Target, ribonuclease VapC9 from bacteria: MNSPVRCVVDASVAIKLFIEQEGSEQAEVLFAKLSTGPDTELYVPELFYAECANVLWQYVRRANYPATDAKASLVRLKALALQRVAIPELVNEALDIAIAHNISAYDACYVELSERLKVPLVTADSKLIRALEGTNYQVLSLTTFPPLNSNG

Starting design, a 75-residue minibinder: SRRRRKLRRVKRKLRRRFGQKSPKARRAFDRAEKEFDEARTDQELIDKVMEAFESALSPFELIVLKRFLRRELRK

The site on the target combines hydrophobic residues (Leu17, Phe18, Phe31, Ala32, Leu80) with acidic ones (Glu20, Glu28, Asp69), the basic Arg76 and a loop carrying Tyr65 and Pro66. The binder meets it mainly through helix 4, with additional contacts from helices 1 and 3. All structures and outcomes described here are computational predictions, and none has been checked by experiment. Each trial is compared with the reference, the best design up to that point, which is initially the starting design.

Trial 1 mutates arginine 17 to histidine, methionine 50 to arginine and lysine 66 to arginine. Predicted affinity decreases sharply, and the complex cannot be modelled reliably. In the reference, binder Arg17 (helix 1) forms a salt bridge with target Glu28, while Met50 (helix 3) and Lys66 (helix 4) lie near target Arg76. Placing arginines beside that positive charge may cause repulsion.

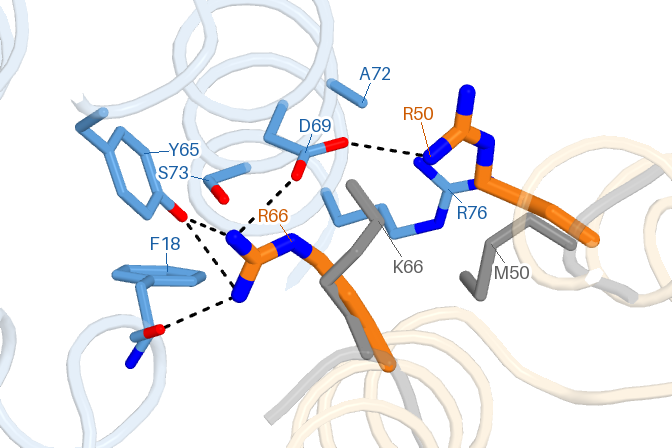
Lysine 66 to arginine and methionine 50 to arginine near target Asp69 and Arg76, with old side chains gray, new ones orange and target residues blue. Dashes in these pictures mark polar contacts in a single prediction; the text goes by what most predictions agree on, which may be fewer bonds.

Trial 2 combines glutamine 43 to aspartate, phenylalanine 60 to leucine and arginine 67 to isoleucine. Predicted affinity decreases greatly, with no dependable binding mode. Binder Gln43 (helix 3) normally rests against target Pro66, and Phe60 (helix 4) against Glu28, Phe31 and Ala32. Binder Arg67 (helix 4) forms salt bridges with target Glu20 and Glu28 and a hydrogen bond to the Leu17 backbone, which an isoleucine side chain cannot supply.

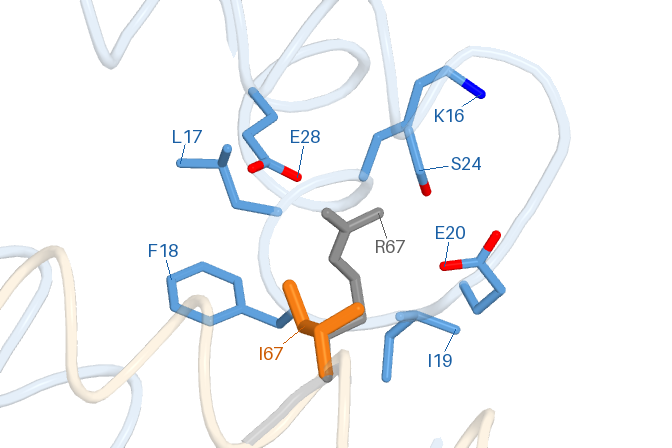
Arginine 67 to isoleucine, overlaid on the reference pose, with target Leu17, Glu20 and Glu28.

In trial 3, glutamate 54 to tyrosine, arginine 67 to threonine and arginine 74 to tryptophan produce a large decrease in predicted affinity. The binder's placement is again uncertain. The charges that pair binder Glu54 (helix 3) with target Arg76, and binder Arg67 with the target glutamates, are both removed. Binder Arg74 (helix 4) only grazes target Glu20 in the reference.

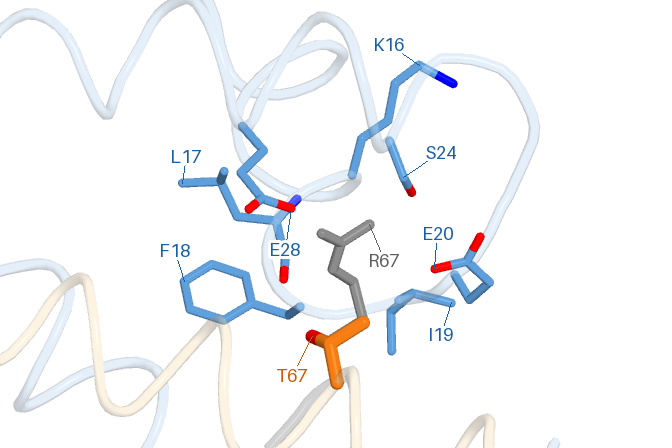
Arginine 67 to threonine, superimposed on the reference pose, with target Phe18, Glu20 and Glu28.

Trial 4 mutates lysine 21 to leucine, phenylalanine 60 to leucine and arginine 71 to lysine. Predicted affinity increases, and this design becomes the reference. Binder Leu60 keeps target Phe31 and Ala32 but exchanges contact with Glu28 for Leu17, plausibly a better hydrophobic match. Binder Lys71 (helix 4) preserves the salt bridge to target Glu20, and position 21, in a loop, stays off the interface. The individual contributions are not separated.

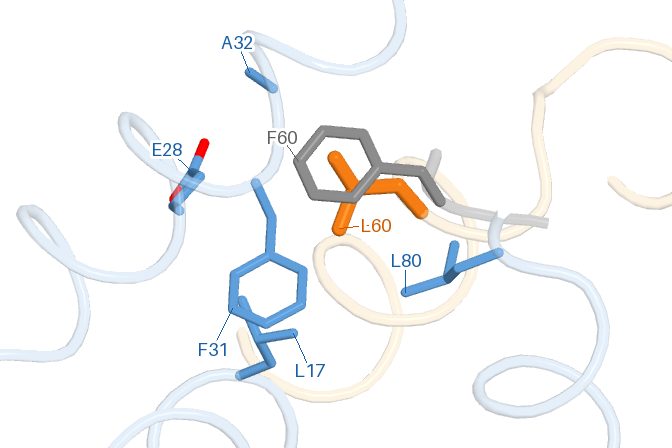
Phenylalanine 60 to leucine among target Leu17, Glu28, Phe31 and Ala32.

Trial 5 changes only leucine 60 to lysine. Predicted affinity decreases steeply, and no credible complex emerges. The likely reason is the cost of burying a charge against target Leu17, Phe31 and Ala32.

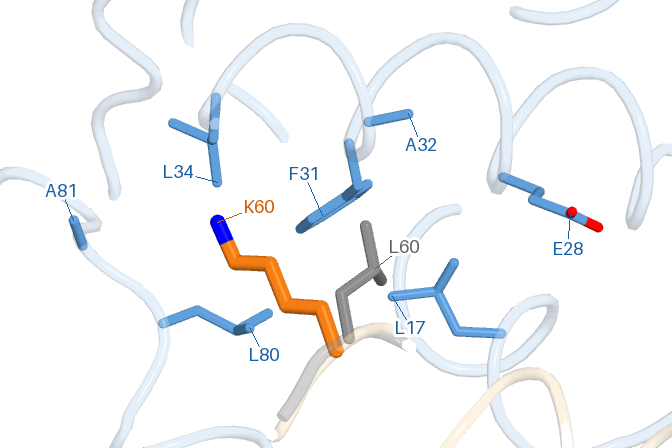
Leucine 60 to lysine, overlaid on the reference pose, with target Leu17, Phe31 and Ala32.

With arginine 17 to glutamine, leucine 60 to valine and leucine 62 to asparagine, trial 6 shows a large decrease in predicted affinity. No reliable pose is found. Glutamine lacks the charge to pair with target Glu28, valine may be too short for the Phe31 patch, and asparagine replaces a hydrophobic helix 4 side chain lying against target Arg76.

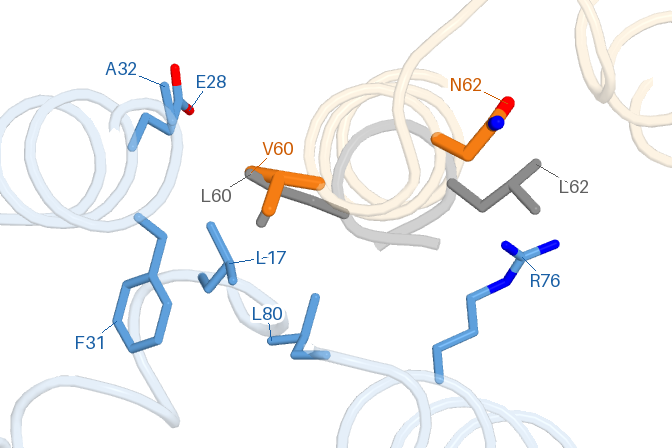
Leucine 60 to valine and leucine 62 to asparagine, with target Leu17, Phe31 and Arg76.

Trial 7 mutates lysine 66 to glutamine. Predicted affinity increases, making this the new reference. The lysine forms a salt bridge with target Asp69 but also sits close to the like-charged Arg76. Glutamine instead hydrogen-bonds to target Tyr65, Ser73, Arg76 and the Asp69 backbone. A neutral amide, able to donate and accept hydrogen bonds, appears to suit this mixed-charge surface better.

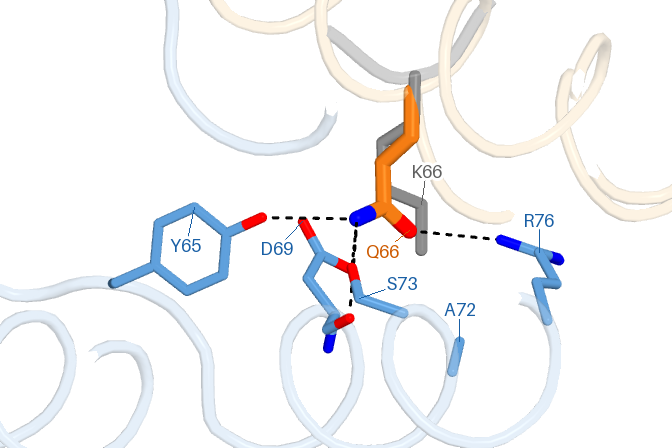
Lysine 66 to glutamine, with target Tyr65, Asp69, Ser73 and Arg76.

Trial 8 introduces glutamate 33 to lysine, valine 64 to phenylalanine and arginine 74 to alanine. Predicted affinity is essentially unchanged, and the reference stands. Binder residues 33 (helix 2) and 74 make no lasting target contact in the variant. Binder Phe64 (helix 4) keeps target Glu28 and adds Ala32, while Leu60 shifts from target Leu17 and Ala32 to Leu80.

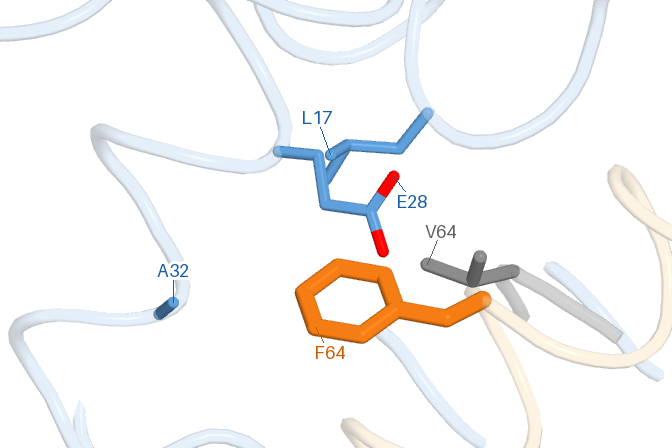
Valine 64 to phenylalanine beside target Leu17, Glu28 and Ala32.

In trial 9, the mutations are isoleucine 46 to asparagine, leucine 62 to isoleucine and isoleucine 63 to leucine. Predicted affinity decreases substantially. At position 63 (helix 4), leucine keeps target Phe18 and Arg76 but trades Leu17 for Ser73, while Ile62 still meets Arg76. Position 46 (helix 3) remains marginal, yet nearby binder Gln43 loses target Pro66 and Asp69. Either side-chain shape or a disturbed helix 3 could be responsible.

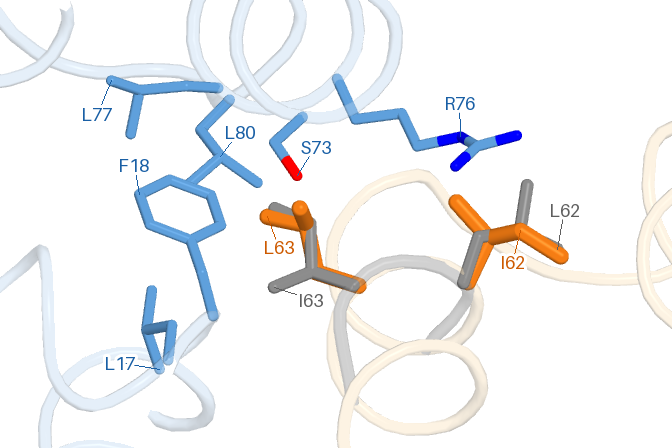
Isoleucine 63 to leucine and leucine 62 to isoleucine, with target Leu17, Phe18, Ser73 and Arg76.

Trial 10 tests valine 64 to phenylalanine alone. Predicted affinity stays about level, and the mutation is not kept. The ring again reaches target Ala32 as binder Leu60 leaves it, and binder Arg67 loses a hydrogen bond to the target Lys16 backbone. The extra bulk seems to redistribute contacts without net benefit.

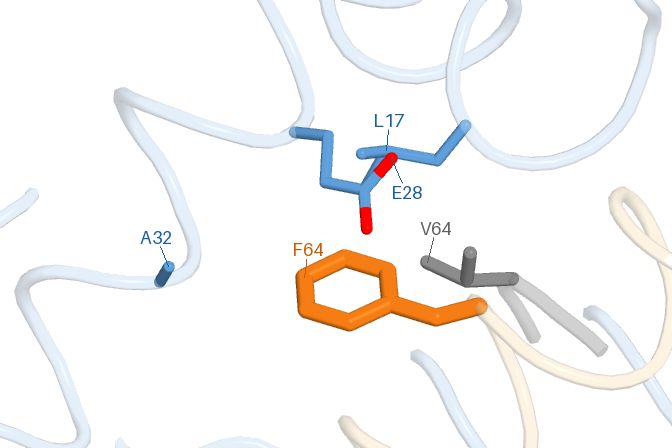
Valine 64 to phenylalanine as a single mutation, with target Leu17, Glu28 and Ala32.

Trial 11 combines arginine 17 to lysine, leucine 62 to asparagine and arginine 67 to lysine. Predicted affinity decreases. Binder Lys17 no longer holds target Glu28, although Asn62 stays against Arg76. Binder Lys67 retains the salt bridges to Glu20 and Glu28 and hydrogen-bonds to Ser24, but loses the bond to the Leu17 backbone. Preserving charge alone may not preserve the geometry.

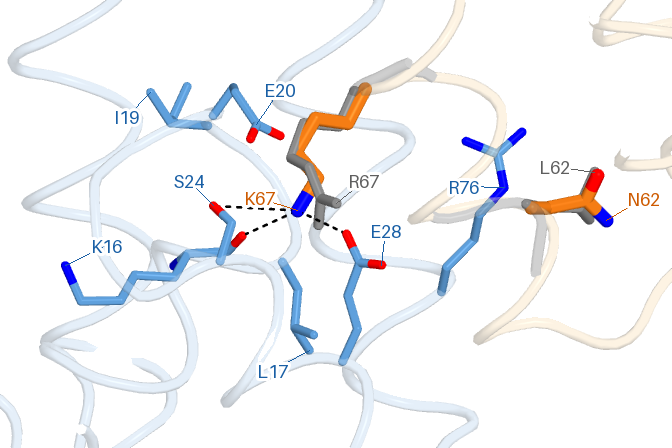
Arginine 67 to lysine and leucine 62 to asparagine, with target Glu20, Ser24, Glu28 and Arg76.

Arginine 17 to lysine, glutamine 66 to glycine and arginine 67 to glutamine, in trial 12, decrease predicted affinity by a wide margin. Glycine removes the hydrogen-bond network at position 66 and may weaken the helix. Binder Gln67 still bonds to the target Lys16 and Leu17 backbone, but the salt bridges from positions 17 and 67 are gone.

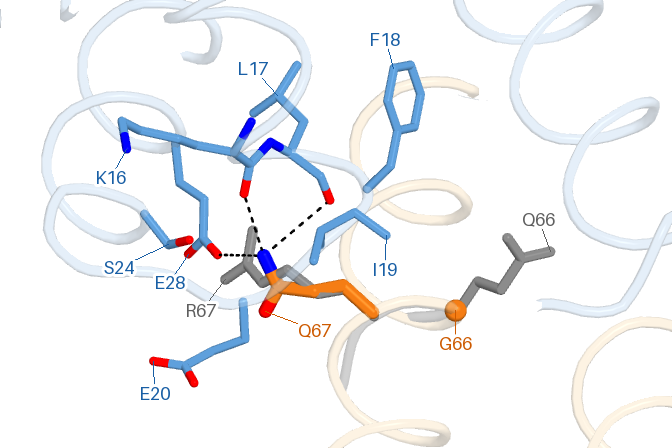
Arginine 67 to glutamine and glutamine 66 to glycine, with target Lys16, Leu17, Glu20 and Glu28.

Trial 13 mutates arginine 67 to alanine, arginine 70 to asparagine and lysine 71 to tyrosine. The result is a decrease in predicted affinity. Binder Ala67 reaches only target Phe18. Asn70 (helix 4) loses target Pro66 and replaces a salt bridge to Asp69 with a hydrogen bond, while Tyr71 touches Glu20 without a charge. A new pairing of binder Arg17 with target Glu20 apparently does not compensate.

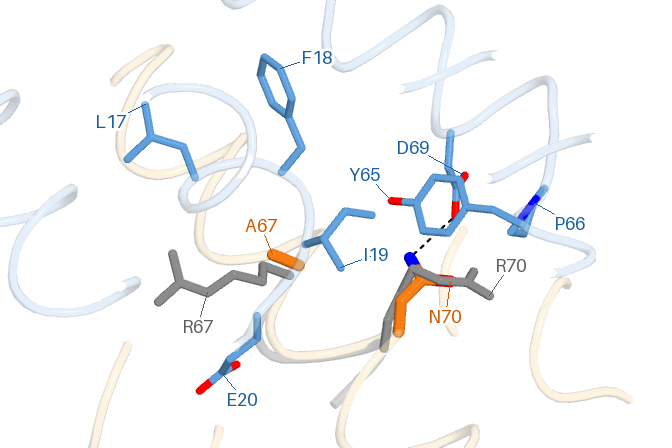
Arginine 67 to alanine and arginine 70 to asparagine, with target Phe18, Glu20, Tyr65 and Asp69.

Trial 14 introduces proline 59 to tyrosine, leucine 60 to isoleucine and arginine 67 to glutamine. Predicted affinity decreases drastically, and the docking becomes unreliable. Binder Pro59 (helix 4) ordinarily fits against target Arg76 and Ala79, where tyrosine may be too large. Position 60 also changes shape and position 67 loses its charge, so the cause is unresolved.

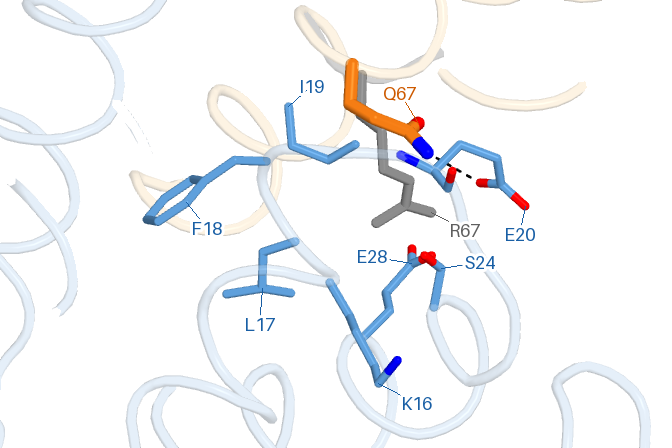
Arginine 67 to glutamine, with target Leu17, Glu20 and Glu28.

For trial 15, aspartate 30 to arginine, leucine 60 to alanine and lysine 71 to alanine, predicted affinity decreases. Binder Ala60 only brushes target Phe31 and Leu80, probably leaving the hydrophobic patch underfilled. Ala71 still touches target Glu20 but forms no salt bridge, and position 30 (helix 2) remains away from the target.

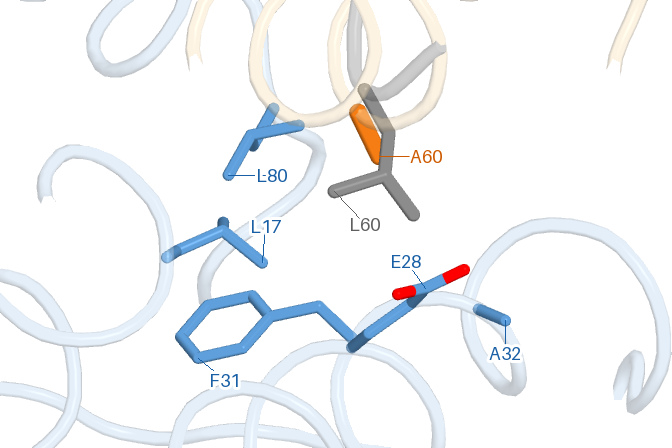
Leucine 60 to alanine, with target Leu17, Phe31 and Leu80.

Trial 16 combines isoleucine 46 to valine, leucine 60 to tyrosine and leucine 62 to asparagine. Predicted affinity decreases. Binder Tyr60 keeps target Phe31 and Ala32 and hydrogen-bonds to the Glu28 backbone but, like the original phenylalanine, misses Leu17. Asn62 remains against target Arg76. As in trial 9, mutating position 46 coincides with binder Gln43 losing target Pro66 and Asp69.

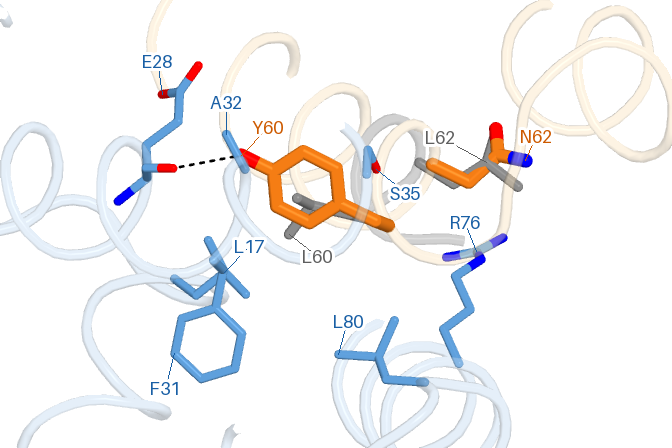
Leucine 60 to tyrosine and leucine 62 to asparagine, with target Glu28, Phe31, Ala32 and Arg76.

Trial 17 mutates glutamate 54 to aspartate, arginine 70 to histidine and arginine 74 to lysine. Predicted affinity increases, and the design becomes the reference. Binder His70 stays against target Tyr65 and Pro66, with a hydrogen bond replacing the salt bridge to Asp69. Asp54 loses the salt bridge to target Arg76, and Lys74 makes no persistent contact. These contacts do not explain the gain.

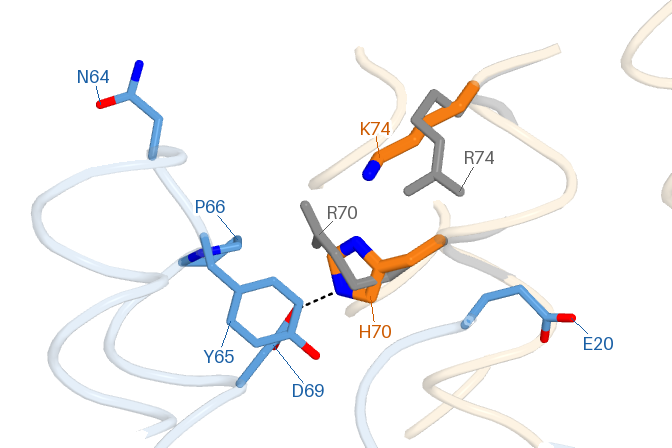
Arginine 70 to histidine and arginine 74 to lysine, with target Glu20, Tyr65, Pro66 and Asp69.

The best design carries the mutations of trials 4, 7 and 17. Its interface is modelled with confidence, and its predicted affinity is far above that of the starting design.

Final design: SRRRRKLRRVKRKLRRRFGQLSPKARRAFDRAEKEFDEARTDQELIDKVMEAFDSALSPLELIVLQRFLHKELKK

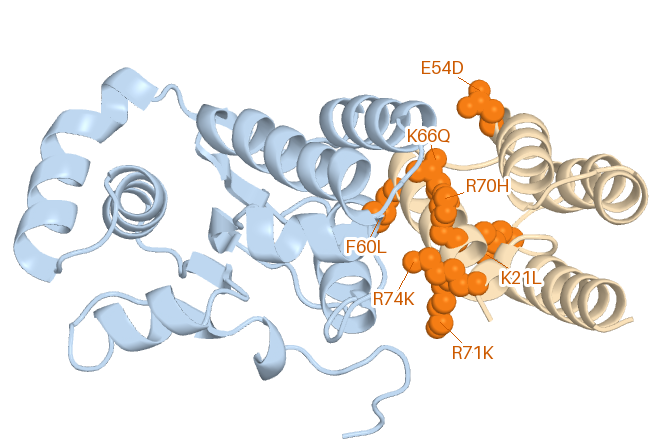
The final complex, with the target pale blue, the binder pale orange and side chains that differ from the start as orange spheres.

Against this target, the predictions favor an interface carried by binder helix 4. Its hydrophobic part uses leucine at 60 against target Leu17, Phe31 and Ala32, isoleucine at 63 against Leu17 and Phe18, and Pro59 and Leu62 beside Arg76. Its polar part uses a neutral glutamine at 66 between target Asp69 and Arg76, arginine at 67 for Glu20, Glu28 and the nearby backbone, and a positive residue at 71 for Glu20. Histidine at 70 suits the target's Tyr65 and Pro66 loop, and binder Arg17 and Gln43 add support from the other helices.

The predictions argue most directly against lysine at 60 or 66, and extra bulk at 64 brings no gain. Every design that replaces binder Arg17, Ile46, Leu62 or Arg67 also has lower predicted affinity, although those mutations occur only in combination with others.